User: The target is a UTRA domain-containing protein from Streptomyces.

Target sequence: MRFDHVTERVSARLPSQEEADLLAMPQREPVLSVLVVACDVAGQALQVTDVLLPADRQELEDTYRLG

Starting minibinder: QNFSFRAIIIIVLALILKKSGSKNISIPRIKKTPDGLIFEFEVEDDEEFTVEVGGQRFRIRSLSPDKVLVEPEDGDRLIKFLIINRPQ

Here is the predicted structure of the unmutated complex.
């Protein structure tokens, strides 16, 4: 299996009751949802994955060089 | 608690490789080739395994065929995130 690139979409929503239970969080508190699409060189999606993070305790942070 | 997009991507790709039946995944590494990216991860045969990303270890535990719980191995057990595979 050969991956070429990944697309990530970040959004916020409330978790379902099942999601909240699995994350040990109240359903009234938001999650960050990161939709990850891993693609091959032809742009075909090989995997689609949703990553849920409790928004009150976690932040997404990237640092990268410009140029 | 901060997570990088790169750590998330590496963990997701490790799960994809485990799901495909790859058994020789060791320490996480990313190699770029003309045909794509190659990932090397350490994978165990049970419902729980560990991945190292950027010097930090994560415990990855399968909850169901499509859901995985990830938590820092050395961190607060209340800080975790949920990964849900979606068919494509």
């Amino acid at each position: 299996m050969r991956f070429d690139h990944v697309t990530e979409r970040v959004s916020a929503r409330l978790p379902s009751q099942e999601e909240a239970d699995l994350l040990a969080m109240p359903q009234r508190e938001p999650v960050l949802s990161v939709l990850v699409v891993a693609c091959d060189v032809a742009g075909q999606a090989l995997q689609v994955t949703d990553v849920l993070l409790p928004a009150d305790r976690q932040e997404l942070e990237d640092t990268y060089r410009l140029g | 608690q901060n997570f990088s997009f790169r750590a998330i991507i590496i963990i997701v790709l490790a799960l994809i490789l485990k799901k495909s039946g790859s058994k020789n995944i060791s320490i996480p590494r990313i190699k770029k080739t003309p045909d794509g990216l190659i990932f090397e991860f350490e994978v165990e045969d049970d419902e729980e395994f560990t991945v190292e990303v950027g010097g930090q270890r994560f415990r990855i535990r399968s909850l169901s065929p499509d859901k995985v719980l990830v938590e820092p191995e050395d961190g607060d057990r209340l800080i975790k995130f949920l990964i849900i595979n979606r068919p494509q």

Expert: All structures and binding changes here come from a computational model, not from measurement.

User: Would swapping the binder's Ile10 to Leu and Arg86 to Lys be a step backward?

Expert: No, predicted binding stands still, so the starting design remains the baseline. Neither residue at position 10 keeps a target contact, and Lys86 preserves arginine's salt bridge to target Asp50 and backbone hydrogen bond to Val48.

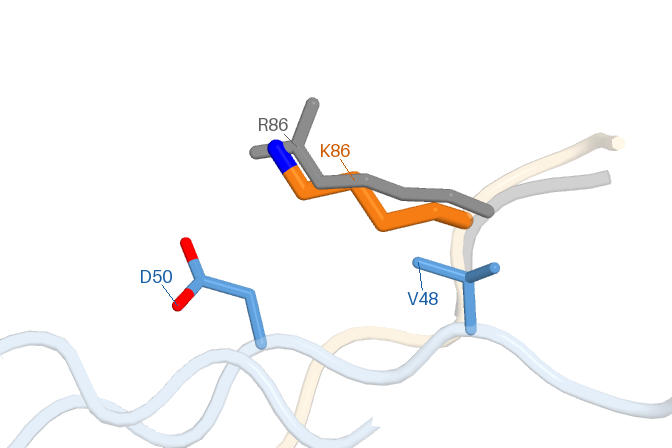
Arg86 to Lys, with the old side chain gray, the new one orange, and target Val48 and Asp50 blue. Each close-up shows one of several predicted models, with close polar atoms joined by dashes; some don't hold up in repeat predictions, and the text doesn't count them.

User: Which binds more tightly, the baseline or a variant with Ile79 to Ser and Lys80 to Arg?

Expert: The variant, by prediction, and it becomes the baseline. Ser79 gives up most of the packing against target Gln58, but Arg80 adds a hydrogen bond to target Leu22's backbone and rests against Leu23. Arginine's reach may help, though neither swap is tested alone.

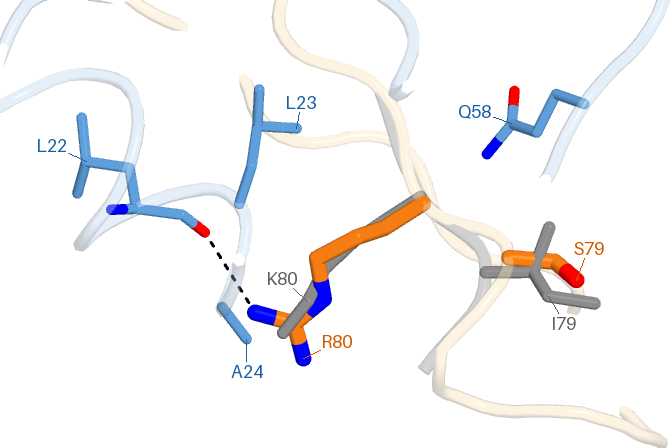
Lys80 to Arg and Ile79 to Ser, with target Leu22, Leu23 and Gln58.

User: Quick check on Ile16 to Gln with Ile83 to Arg: gain, loss, or wash?

Expert: A predicted loss, with no reliable pose. Ile16 lay against target Phe3 and Gln47, and Ile83 against Val51, so polar replacements probably suit these largely greasy contacts poorly.

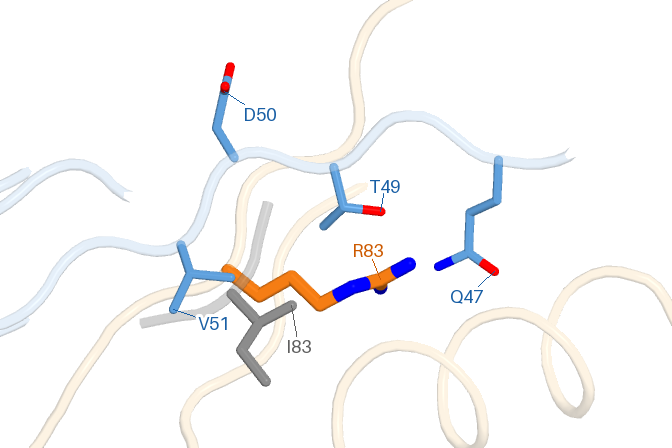
Ile83 to Arg, with target Gln47, Thr49, Asp50 and Val51.

User: Would Leu82 to Arg set the binder back?

Expert: Yes, modelled binding worsens sharply. Leu82 nestles among target Glu19, Leu22, Leu23 and Leu52. The variant cannot be placed with confidence, but burying a charge among leucines is likely costly.

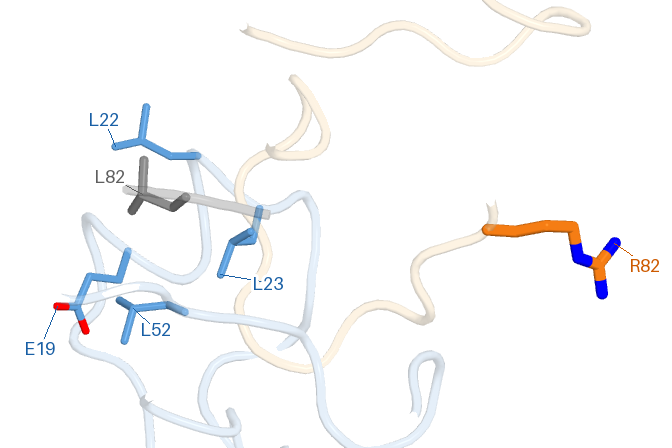
Leu82 to Arg, laid onto the earlier pose, with target Glu19, Leu22, Leu23 and Leu52.

User: Compare Val12 to Tyr, Arg80 to Phe and Phe81 to Leu, together, with the baseline: which binds better?

Expert: The baseline is expected to. The swaps disturb Val12's fit against target Val36 and Thr49, Arg80's hydrogen bond to Leu22, and Phe81's packing against Val51 and Leu53. With the new pose uncertain, no single swap can take the blame.

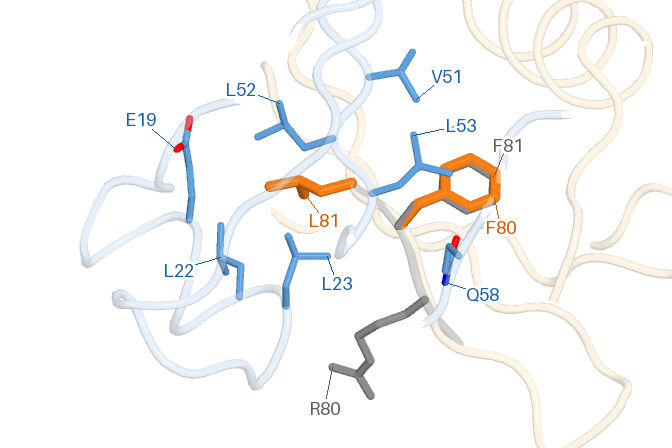
Phe81 to Leu and Arg80 to Phe, with target Leu22, Leu23, Val51 and Leu53.

User: Ile9 to Met, Leu82 to Gln and Arg86 to Lys: gain, loss, or wash?

Expert: A large computed loss, without a dependable structure. Ile9 touched target Glu8 and Val36, and Lys86 was tolerated earlier. Polar Gln82 among the target's leucines is the likeliest culprit, though Met9 may contribute.

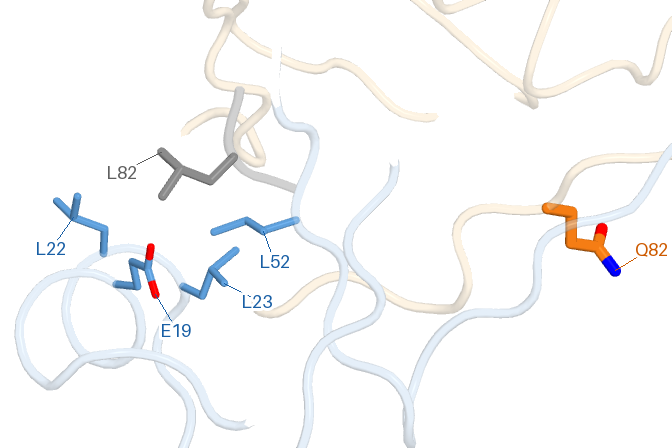
Leu82 to Gln, laid onto the earlier pose, with target Glu19, Leu22, Leu23 and Leu52.

User: Would Lys67 to Glu be a step backward?

Expert: Yes, predicted binding weakens. Lys67 formed a salt bridge with target Glu18. The new arrangement is unclear, but reversing the charge presumably turns attraction into repulsion.

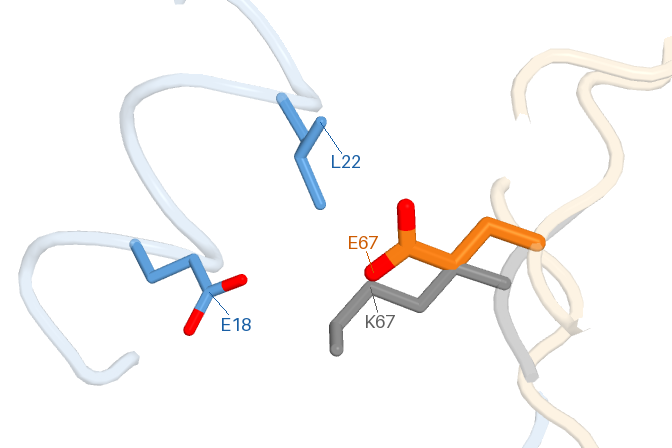
Lys67 to Glu, with target Glu18 and Leu22.

User: Which holds the target more tightly, Leu82 to Phe or the baseline?

Expert: The baseline, the model says, and it finds no convincing pose for the variant. Phenylalanine is still hydrophobic, so the patch around target Leu22, Leu23 and Leu52 seems to select for leucine's size and shape too.

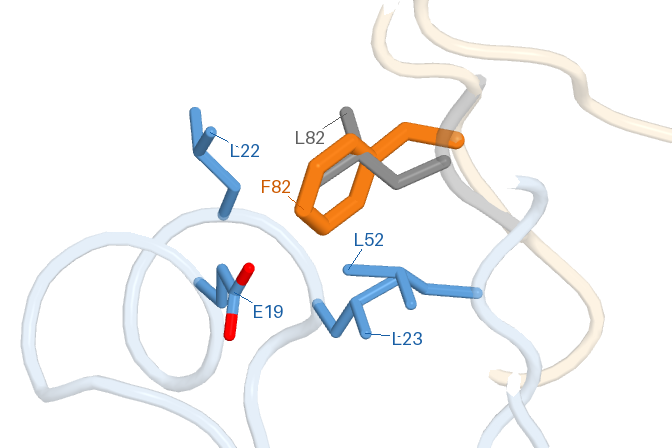
Leu82 to Phe, with target Glu19, Leu22, Leu23 and Leu52.

User: Quick check on Arg6 to Lys: gain, loss, or wash?

Expert: A predicted wash, so Arg6 stays. Both side chains are positive and only graze target Asp62.

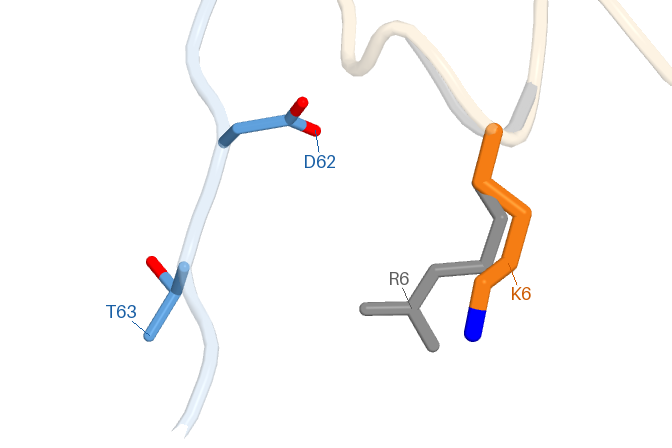
Arg6 to Lys, with target Asp62 and Thr63.

User: Would swapping the binder's Phe3 to Ile be a setback?

Expert: No, a predicted step forward, and it is kept. Ile3 retains the packing against target Leu53 and Gln58 and the backbone hydrogen bonds to Glu59 and Glu61. Those unchanged contacts don't explain the gain; perhaps beta-branched isoleucine better suits this strand.

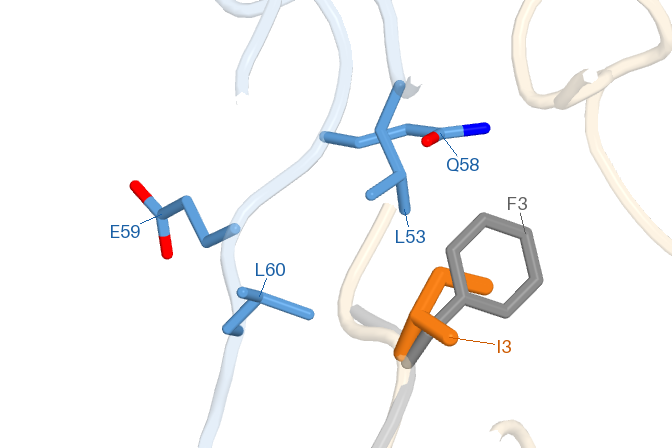
Phe3 to Ile, with target Leu53, Gln58, Glu59 and Leu60.

User: Compare Asn2 to Lys plus Ile16 to Ser with the baseline: which binds more tightly?

Expert: Neither; they look equivalent in the model, so the baseline stands. Lys2 trades a hydrogen bond to target Glu61 for a salt bridge. Ser16 loses contact with target Phe3 but hydrogen-bonds to Gln47. These effects may cancel.

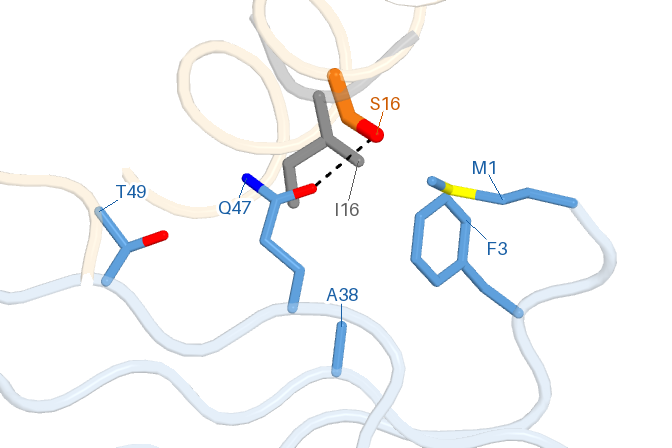
Ile16 to Ser, with target Met1, Phe3 and Gln47.

User: Gln88 to Phe: gain, loss, or wash?

Expert: A computed gain, carried forward. Gln88 merely brushed target Val48, whereas Phe88 lies across Ala45, Leu46, Gln47 and Val48. Covering this mostly nonpolar stretch apparently outweighs a lost hydrogen bond between binder Asn85 and target Thr49.

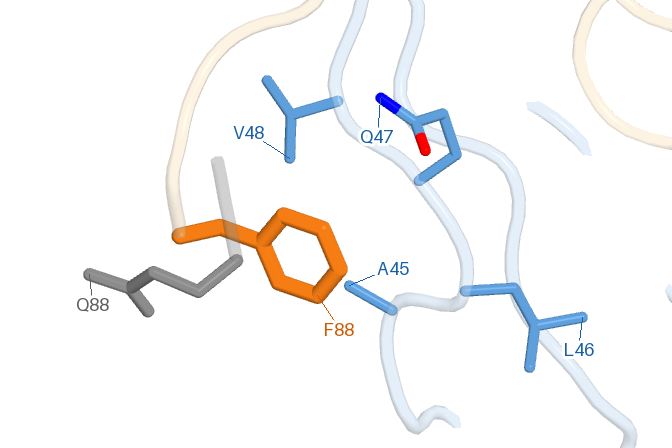
Gln88 to Phe, with target Ala45, Leu46, Gln47 and Val48.

User: Would Asn2 to Lys, Pro72 to Val and Phe81 to Ile together be a step backward?

Expert: No, predicted binding improves, and all three join the baseline. Lys2 again forms a salt bridge with target Glu61, Val72 skims Gln58 where proline had no lasting contact, and Ile81 keeps Leu53 but lets go of Val51. Binder Asp74 also gains a salt bridge to target Arg57. The credit can't be divided among the swaps.

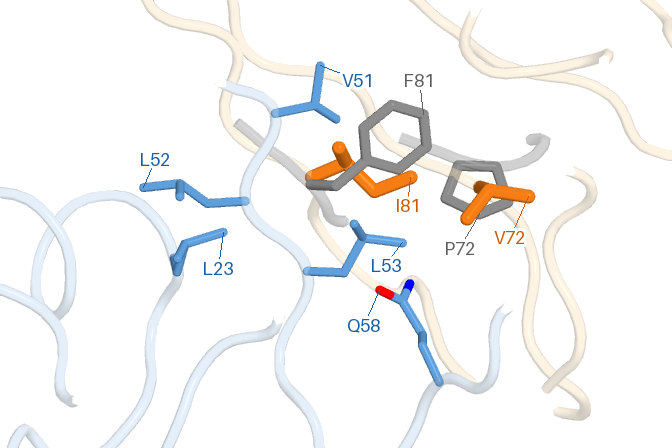
Phe81 to Ile and Pro72 to Val, with target Val51, Leu53 and Gln58.

User: Which binds better, the baseline or a variant with Ser4 to Thr, Arg6 to Asn and Asp35 to Lys?

Expert: Neither, by prediction, so nothing is kept. Before and after, position 4 hardly reaches target Glu61 and Asp62, position 6 just grazes Asp62, and position 35 has no steady partner on the target.

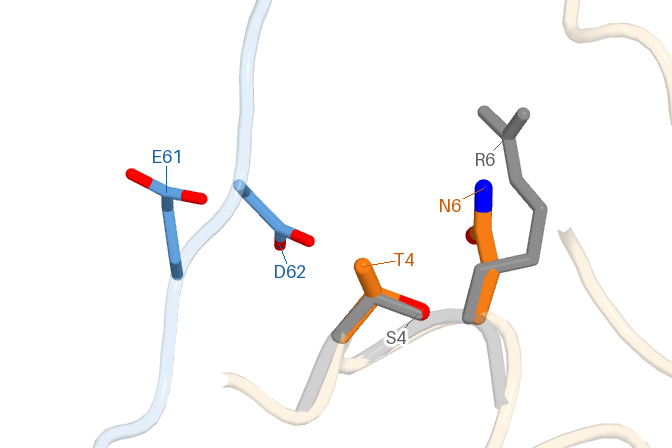
Ser4 to Thr and Arg6 to Asn, with target Glu61 and Asp62.

User: Arg6 to Asn with Ala7 to Leu: gain, loss, or wash?

Expert: A large predicted loss. Position 6 still brushes target Asp62 and position 7 stays off the interface, though binder Asp74 loses its bridge to target Arg57. Asn6 was tolerated in the previous step, so suspicion falls on Leu7, whose bulk may disturb how its helix sits.

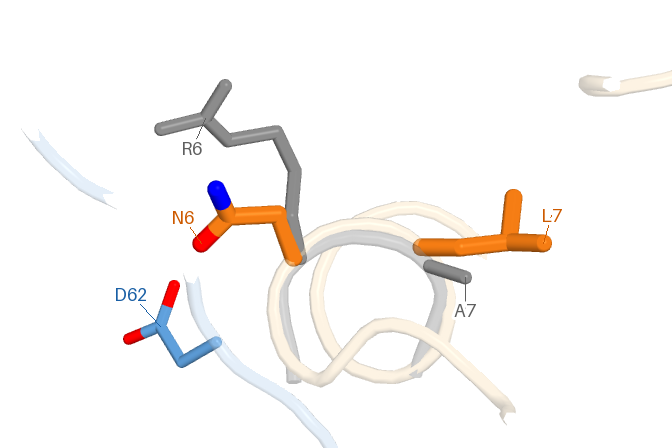
Arg6 to Asn and Ala7 to Leu, with target Asp62.

User: Would Ser4 to Thr alone set the binder back?

Expert: No, the prediction is more like standing still, and Ser4 stays. Both small hydroxyl side chains sit at the fringe, serine skimming target Glu61 and Asp62, threonine only Glu61.

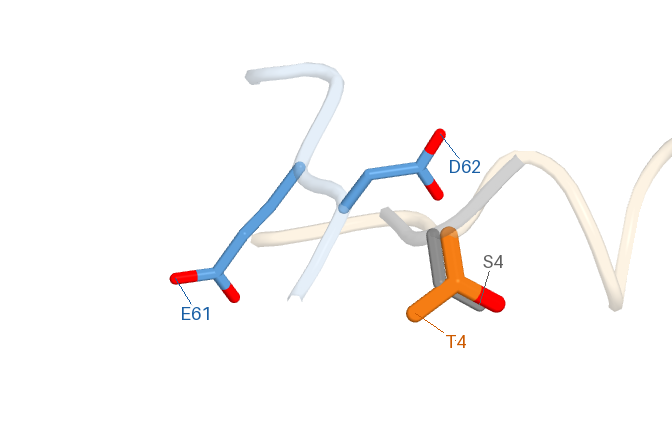
Ser4 to Thr, with target Glu61 and Asp62.

User: Compare Ala7 to Leu plus Lys18 to Gln with the baseline: which binds more tightly?

Expert: The baseline, by a wide predicted margin. Neither position holds a target contact before or after, yet the salt bridges to target Glu18 and Arg57 disappear. Both Leu7 variants fare badly, suggesting an indirect effect through the binder's fold, although that swap is never isolated.

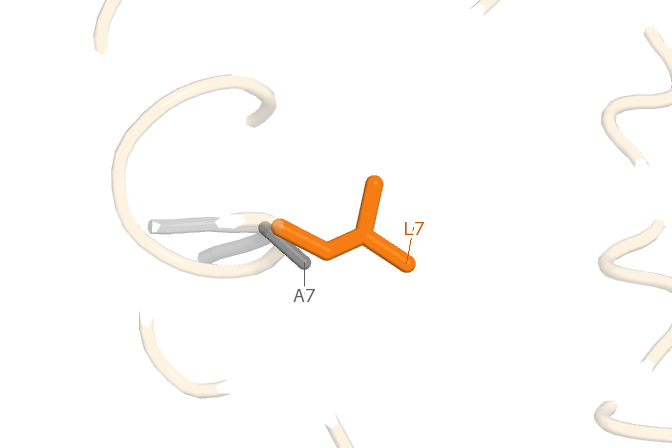
Ala7 to Leu, with no target residue close enough to be drawn.

User: Which design comes out best overall?

Expert: The one carrying Asn2 to Lys, Phe3 to Ile, Pro72 to Val, Ile79 to Ser, Lys80 to Arg, Phe81 to Ile and Gln88 to Phe. It is predicted to bind far better than the start, with a confidently modelled interface.

Final sequence: QKISFRAIIIIVLALILKKSGSKNISIPRIKKTPDGLIFEFEVEDDEEFTVEVGGQRFRIRSLSPDKVLVEVEDGDRLSRILIINRPF

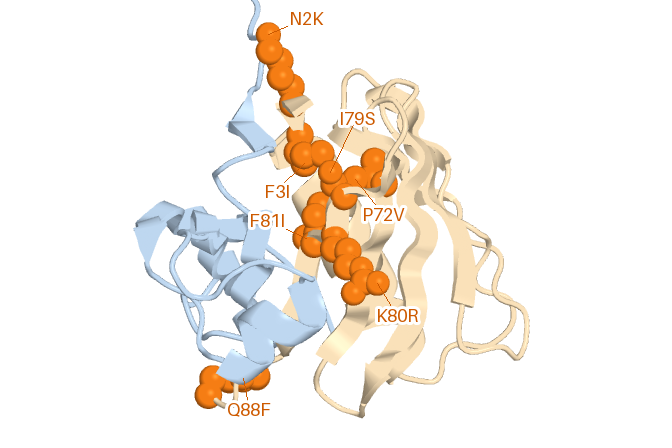
The final complex, with the target pale blue, the binder pale orange and the changed side chains as orange spheres.

User: What does this target want from a binder?

Expert: The predictions favor backbone pairing along two target segments: binder positions 1 and 3 with Arg57, Glu59 and Glu61, and positions 82, 84 and 86 with Leu52, Asp50 and Val48. Around these they favor hydrophobic side chains: leucine at 82 among the target's leucines, isoleucine at 3, an aromatic ring at 88, and a greasy helix face of Phe5, Ile8, Ile9, Val12, Leu13 and Ile16.

At the rim, the favored design matches charges, with binder Lys2, Lys67 and Arg86 facing target Glu61, Glu18 and Asp50, and binder Asp74 facing target Arg57. Its Arg80 reaches the backbone of target Leu22.

The predictions argue against a charged or bulkier residue at 82 and an acid at 67. Less certainly, since those swaps came in groups, they disfavor glutamine at 82, a charge at 83 and enlarging Ala7.